Side-chain replacements in an antibody Fv against a bacterial Hsp20/alpha crystallin family protein

The target was a bacterial Hsp20/alpha crystallin family protein: MAEALDVDAMLQRFRDRSVAVKKRNLPPVAGPERTRLIQQAQLDFQDFAIVGDAEATLEDGILTLRVDLRPPDARGD

The starting Fv, numbered sequentially along each chain, was: VH: QVQLVQSGAEVKKPGASVKVSCKGSGYRSRFNYFHWVRQAPGQRLEWIGEIVSGSTYIYYNQKFKGRVTLTVDISASTAYMELSSLRSEDTAVYYCARSYKLLDSGKYFSVWGQGTLVTVSS VL: DVVMTQSPLSLPVTPGEPASISCRSSQSLDNINGINALNWYLQKPGQSPQLLIYGVSNRFSGVPDRFSGSGSGTDFTLKISRVEAEDVGVYYCMQSVQDPYTFGQGTKVEIK

Modelled complex:
């Protein structure tokens, strides 16, 4: 790699991807294909949002991502 | 507990601008969906727009695009809505609202500010 | 814009009796990006709105189980199995499937 990984910028790209998934129009399909596209969009949103909301550290070449997925009652959020 | 506290009531003349602040507390995430909603006297709630802290995207109800600007100061945990070229029909209570969790796609408003009355009169 | 239409607009109820509020959308909410399409809020007198139901039928944290939501397509319903004095206020449905997000006119529930 020509440059060191900018972890903050990486996380922002994931946050941006999650927002973009939320705003996409689905193509005009029906039946099982439509169901699959909706399910994939939901998973894409979740995956991007989880990574985008992480607290990250990069130490000795090891990237650690921590995300608190506890119920809101347990973490006040 | 998650809270949103808004700035105080404003009285403005037509043609002026107003900037309403919305300070959040009681949450740790820097990735939050903030929405602005208004309610004119005797009218239904009306969505103004969405700004996502930690993201580059801002979405406006087209009705207000060109007159409204949404911003966030992440370090101060404060969202702002500025509405320009005020008219008498802009008289309303302005609410900020936040989605419950990032993972719920930011599509429902689980925490609301107390509201800010903006009165536009000559 | 998706137009949301509530009925009734005024709903006087006797304490302990059930109440039902209808919300109809001008477009099917099933045919758009399907996530959490229809939500319900209560605005008690002198207060900000508060979330009751999200995604058609999911009760928000702390909402009593006497509240339930149902529906699909263009027709949605909020039910209160036994109305209590604290349930008075204006109930709003909101669609958040398509920008701009839009609200119904509100249904004022009051004790008679």
């Amino acid at each position: 790699m020509a440059e060191a990984l900018d972890v903050d910028a990486m996380l922002q790209r994931f946050r941006d991807r999650s927002v973009a998934v939320k705003k996409r129009n689905l193509p005009p399909v029906a039946g099982p294909e439509r169901t699959r596209l909706i399910q994939q969009a939901q998973l894409d949103f979740q995956d991007f949002a989880i990574v985008g909301d992480a607290e990250a550290t990069l130490e000795d070449g090891i990237l650690t991502l921590r995300v608190d997925l506890r119920p809101p009652d347990a973490r006040g959020d | 507990q998650v809270q949103l506290v808004q700035s105080g009531a404003e009285v403005k003349k037509p043609g002026a601008s107003v900037k309403v602040s919305c300070k959040g507390s009681g949450y740790r995430s820097r990735f939050n969906y903030f929405h602005w909603v208004r309610q004119a006297p005797g009218q239904r709630l009306e969505w103004i727009g969405e700004i996502v802290s930690g993201s580059t995207y801002i979405y406006y109800n087209q009705k207000f695009k060109g007159r409204v600007t949404l911003t966030v100061d992440i370090s101060a945990s404060t969202a702002y809505m500025e509405l320009s070229s005020l008219r008498s029909e802009d008289t309303a209570v302005y609410y900020c609202a936040r989605s419950y969790k990032l993972l719920d796609s930011g599509k429902y408003f689980s925490v609301w500010g107390q509201g800010t009355l903006v009165t536009v009169s000559s | 814009d998706v137009v949301m239409t509530q009925s009734p607009l005024s709903l006087p109820v006797t304490p302990g009796e059930p109440a039902s509020i209808s919300c109809r959308s001008s477009q099917s909410l099933d045919n758009i990006n399907g996530i959490n399409a229809l939500n319900w809020y209560l605005q008690k007198p002198g207060q900000s709105p508060q979330l009751l139901i999200y995604g058609v039928s999911n009760r928000f944290s702390g909402v009593p189980d006497r509240f339930s939501g149902s529906g699909s397509g263009t027709d949605f319903t909020l039910k209160i199995s036994r109305v209590e004095a604290e349930d008075v206020g204006v109930y709003y449905c909101m669609q958040s499937v398509q920008d701009p997000y839009t609200f119904g006119q509100g249904t004022k529930v009051e004790i008679k």

All structures and binding changes described here were predicted by computation rather than observed in experiments.

The first step combined VH S55A and Y100D. In the starting template, VH Ser55 hydrogen-bonded to target Asp16, and VH Tyr100 rested against target Pro72. After these replacements, the Fv was predicted to bind more loosely, and the template was kept. The variant could not be placed reliably on the target, so the loss of either contact was only a possible cause.

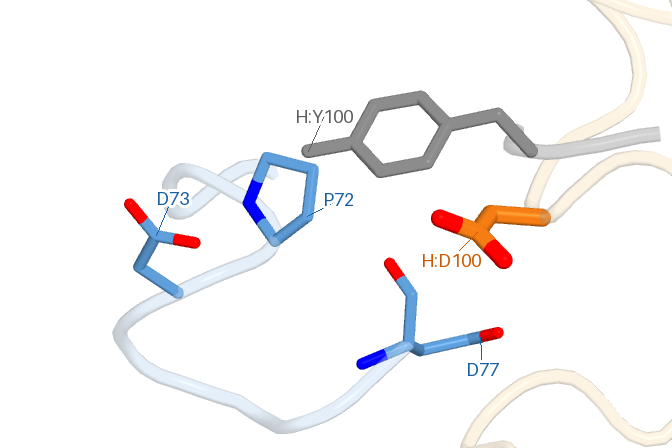
VH Y100D, overlaid on the template's pose near target Pro72, Asp73 and Asp77, with the old side chain gray, the new one orange and target residues blue. Here and below, any dashes link polar atoms that lie close in one sampled model; the text counts only contacts that most of the models share.

The second step, VH L103S, replaced a CDR-H3 leucine that lay against target Ile50. With this replacement introduced, predicted binding improved, and the variant became the template. VH Ser103 only grazed target Lys22 and Phe45. Elsewhere, VH Phe31 gained contact with target Gly52, and VH Ser55 traded its hydrogen bond for packing against target Arg15. The smaller residue may have let the Fv settle differently, but the contacts gave no clear explanation.

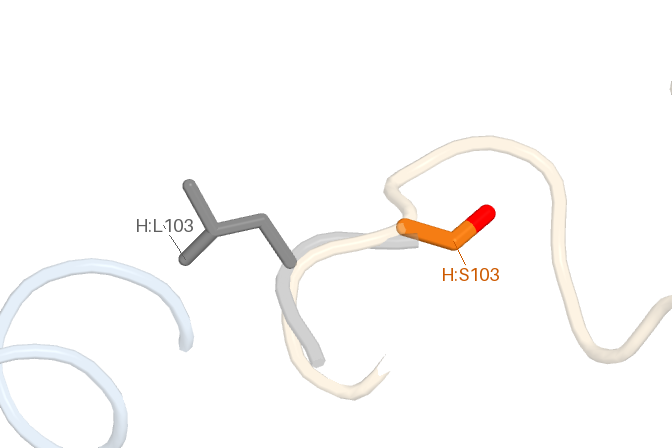
VH L103S, with the earlier binder overlaid on the variant's pose.

The third step paired VH Y100T with K101G. VH Tyr100 touched target Pro72, while VH Lys101 formed salt bridges with target Asp53 and Asp77, close to the like-charged Arg75. Set against the template, the variant was a weaker predicted binder and was dropped. Neither new residue made more than glancing contact. The lost salt bridges were a plausible cause, although the two replacements were not tested separately.

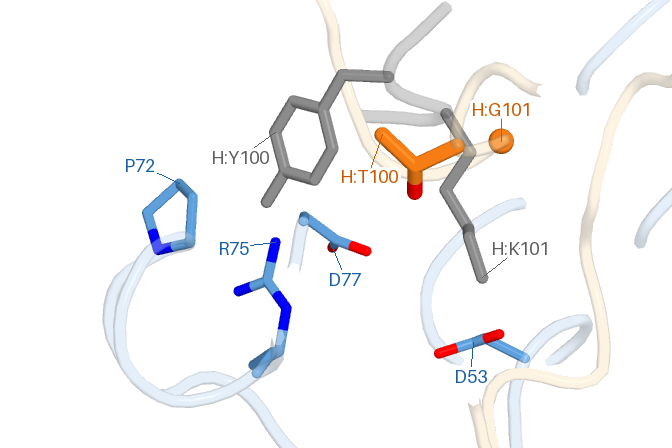
VH Y100T and K101G with target Asp53, Pro72, Arg75 and Asp77.

The fourth step made VL N33F in CDR-L1, where the asparagine had a backbone hydrogen bond with target Gln42. After the replacement, the Fv was expected to bind more tightly, and it became the template. VL Phe33 packed among target Val21, Lys22, Ala41, Gln42 and Phe45, and VH Ser103 gained a backbone hydrogen bond with target Lys22. The ring probably buried a largely nonpolar helical surface that asparagine had left uncovered.

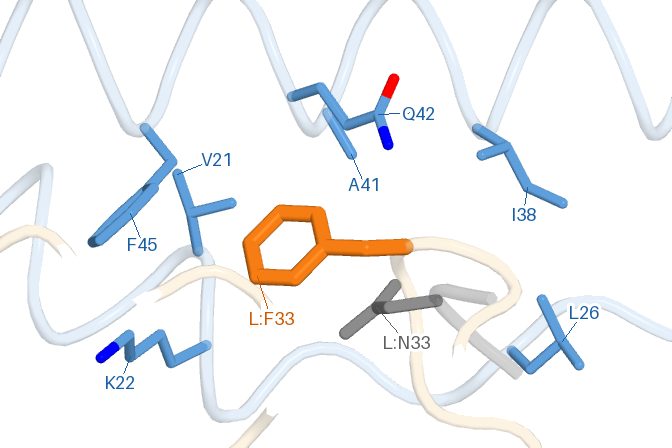
VL N33F with target Val21, Lys22, Ala41, Gln42 and Phe45.

The fifth step, VH F31M, altered a CDR-H1 ring that lay across target Arg15, Ala49, Gly52 and Asp53. With methionine introduced, computed binding weakened sharply, and the template stood. VH Met31 reached only target Asp53, and VH Ser29 lost its hydrogen bond to that residue. A flexible chain apparently could not stand in for the broad ring, even with a new salt bridge from VH Arg30 to target Glu55.

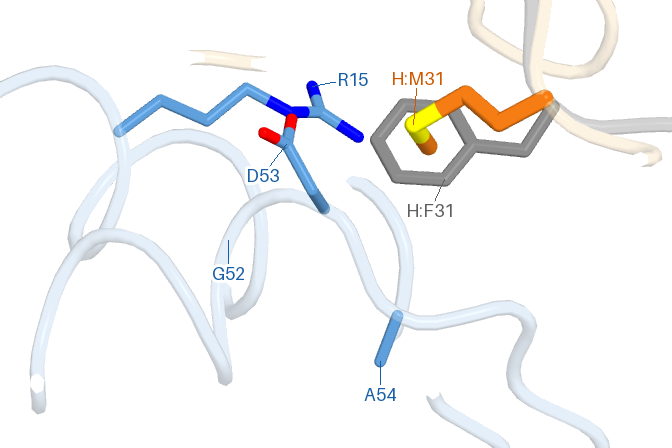
VH F31M near target Arg15, Gly52, Asp53 and Ala54, with the earlier binder overlaid on the variant's pose.

The sixth step, VL D99K, changed a CDR-L3 aspartate that formed a salt bridge with target Lys23. Relative to the template, the variant was modelled as a far weaker binder and was set aside. No dependable structure of the complex emerged, but the charge reversal likely turned attraction to the target lysine into repulsion.

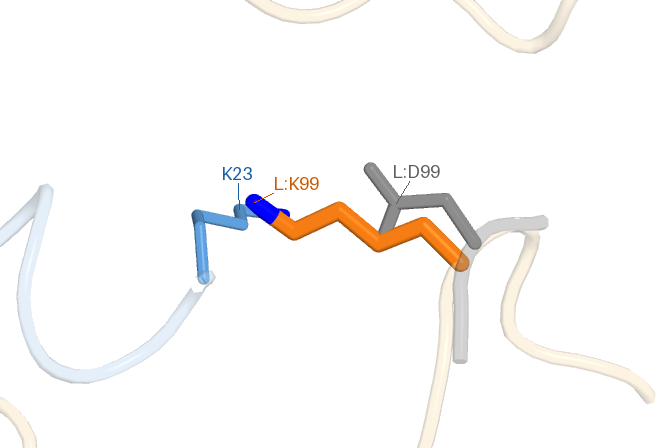
VL D99K, overlaid on the template's pose beside target Lys23.

The seventh step, VL D30L, changed a CDR-L1 aspartate that formed a salt bridge with target Arg34. After this replacement, the Fv was predicted to bind more tightly and was carried forward. VL Leu30 merely brushed target Arg34, so the contacts did not explain the gain. A nonpolar side chain may have been better suited to the neighborhood of target Leu26.

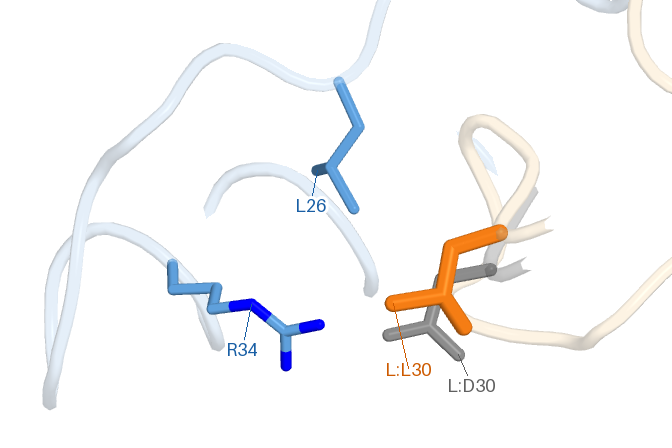
VL D30L with target Leu26 and Arg34.

The eighth step made VL G34L at a glycine in marginal contact with target Leu26 and Ile38. With leucine introduced, predicted binding stayed about the same, and the template was retained. VL Leu34 packed against target Ile38, but the salt bridge from VH Glu50 to target Lys23 disappeared, as did contact between VL Ile32 and target Ala41. The gains and losses may have cancelled.

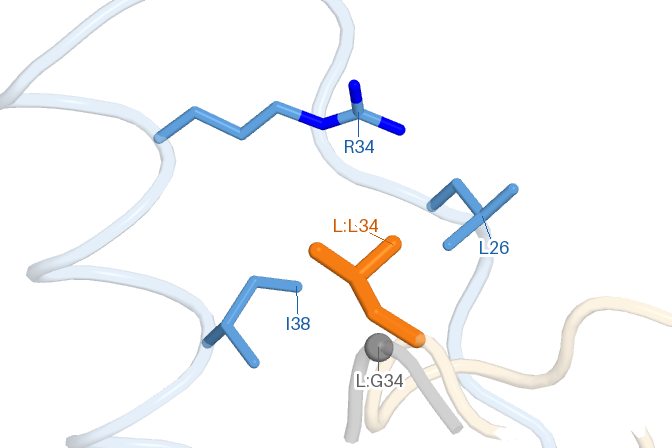
VL G34L with target Leu26, Arg34 and Ile38.

The ninth step, VH S29N, replaced a CDR-H1 serine hydrogen-bonded to target Asp53. Compared with the template, the variant was computed to be a roughly equivalent binder and was not adopted. VH Asn29 bonded to the same aspartate, suggesting that either small polar residue could serve.

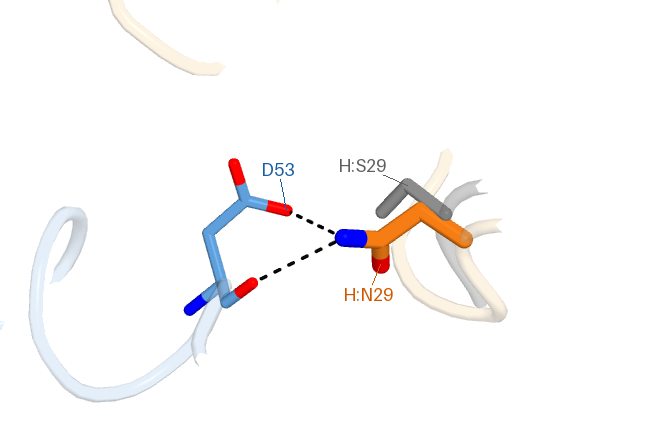
VH S29N with target Asp53.

The tenth step made VH Y33L in CDR-H1, where the tyrosine leaned on target Val19. After the replacement, the Fv was expected to bind much more loosely, so tyrosine stayed. VH Leu33 had no persistent contact with the target, and VH Thr56 lost touch with target Gln12. Leucine was presumably too short to reach the valine.

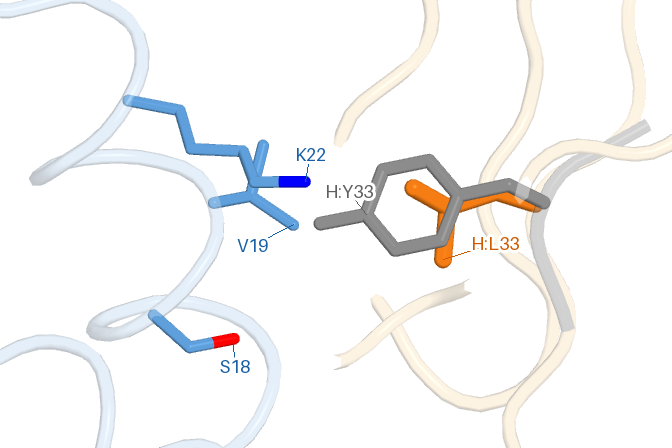
VH Y33L with target Ser18, Val19 and Lys22.

The eleventh step, VH F31L, returned to the ring covering target Arg15, Ala49, Gly52 and Asp53. With leucine in place, modelled binding weakened, and the template was unchanged. VH Leu31 held target Arg15 and Ala49 but not Gly52 or Asp53, and VH Arg98 lost a salt bridge with target Asp77. The penalty was milder than with methionine, but both results suggested that spanning this patch took an aromatic ring.

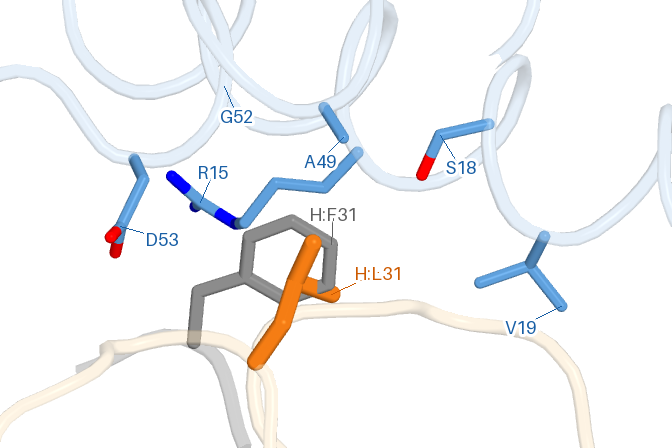
VH F31L with target Arg15, Ser18, Val19, Ala49, Gly52 and Asp53.

The twelfth step, VH G26N, replaced a CDR-H1 glycine that only skimmed target Gly76. Set against the template, the variant was a far weaker predicted binder and was discarded. Its placement was uncertain, and so slight a contact could not explain the result. The loop may have relied on a backbone conformation that favors glycine.

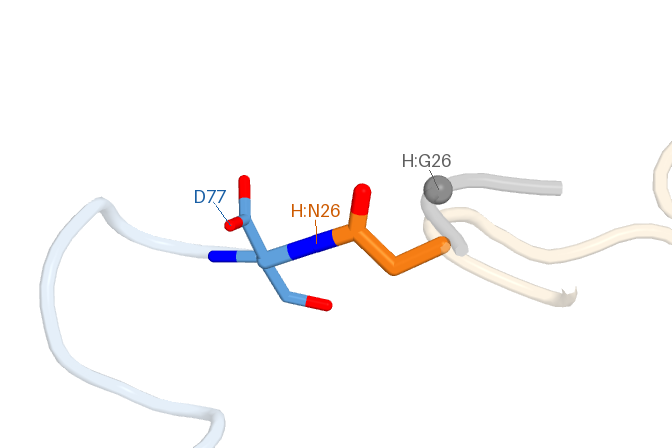
VH G26N with target Asp77.

The thirteenth step combined VH V52W with VL Y101E. VH Val52 sat against target Val19, and VL Tyr101 hydrogen-bonded to target Lys23. After both replacements, the Fv was predicted to bind far more loosely, and neither was kept. No trustworthy pose was obtained. Crowding by tryptophan, removal of the tyrosine or both could have been responsible.

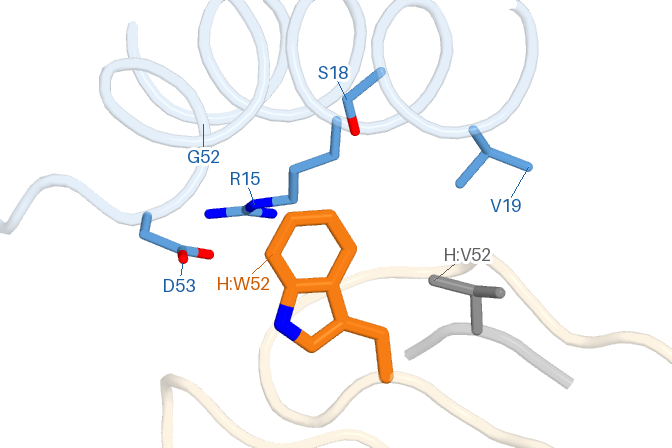
VH V52W with target Arg15, Ser18, Val19, Gly52 and Asp53.

The fourteenth step made VH Y100Q at the tyrosine resting on target Pro72. With glutamine introduced, computed binding hardly changed, and the template remained. VH Gln100 formed a backbone hydrogen bond with target Lys22, and VH Asp104 gained contact with target Phe45. The ring therefore seemed dispensable, perhaps because the new contacts compensated for it.

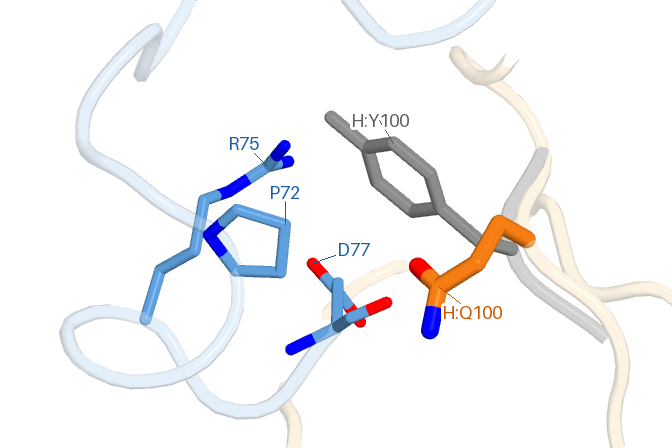
VH Y100Q with target Pro72, Arg75 and Asp77.

The fifteenth step paired VH L102F with K107D in CDR-H3. VH Leu102 touched target Ala49, while VH Lys107 lay against target Lys22 and near Lys23. Relative to the template, the variant was a stronger predicted binder and took its place. VH Phe102 covered target Ala49, Ile50 and Asp53, and VH Asp107 formed salt bridges with both target lysines. Broader packing and the switch from repulsion to attraction could each have helped, but their contributions were not separated.

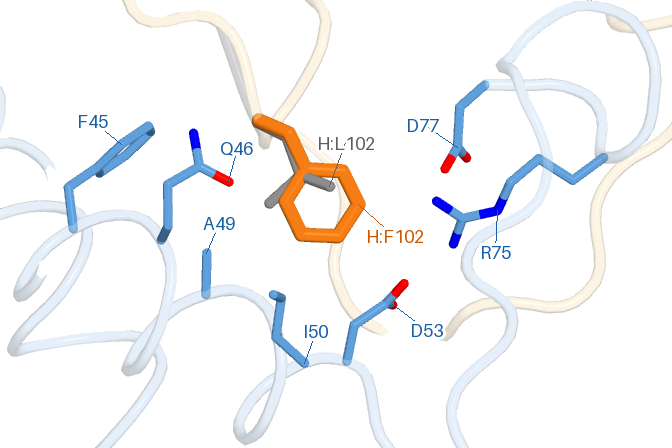
VH L102F with target Phe45, Gln46, Ala49, Ile50 and Asp53.

The best design carried VH L102F, L103S and K107D together with VL D30L and N33F. It was predicted to bind far better than the starting Fv, and its interface was modelled with confidence.

Its sequence was: VH: QVQLVQSGAEVKKPGASVKVSCKGSGYRSRFNYFHWVRQAPGQRLEWIGEIVSGSTYIYYNQKFKGRVTLTVDISASTAYMELSSLRSEDTAVYYCARSYKFSDSGDYFSVWGQGTLVTVSS VL: DVVMTQSPLSLPVTPGEPASISCRSSQSLLNIFGINALNWYLQKPGQSPQLLIYGVSNRFSGVPDRFSGSGSGTDFTLKISRVEAEDVGVYYCMQSVQDPYTFGQGTKVEIK

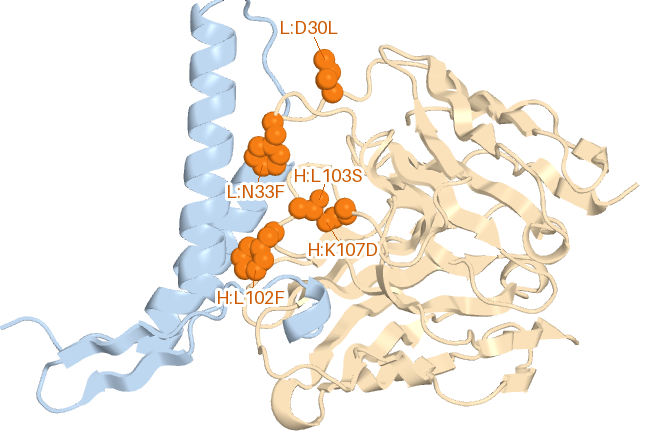
The whole final complex, with the target pale blue, the binder pale orange and side chains that differ from the start as orange spheres.

Overall, the predictions favored aromatic side chains against the target's helices: VH Phe31 across target Arg15, Ala49, Gly52 and Asp53, VH Tyr33 on target Val19, and VL Phe33 by target Val21 and Phe45. They also favored acidic partners for target Lys22 and Lys23, with VL Asp99 the clearest case. VH Asp107 and Phe102 fitted these patterns but were supported only as a pair. Polar contacts completed the modelled interface, from VH Ser55 and Thr56 to target Asp16, from VH Ser29 and Lys101 to target Asp53, and from VH Glu50 and VL Tyr101 to target Lys23.

Serine was preferred to leucine at VH 103 and leucine to aspartate at VL 30, while VH Asn29, VH Gln100 and VL Leu34 were tolerated. The predictions argued against aliphatic residues at VH 31 and 33, positive charge at VL 99 and asparagine in place of VH Gly26. On the weaker evidence of paired replacements, they also discouraged adding bulk at VH 52 or giving up the polar contacts of VH Ser55, VH Lys101 and VL Tyr101.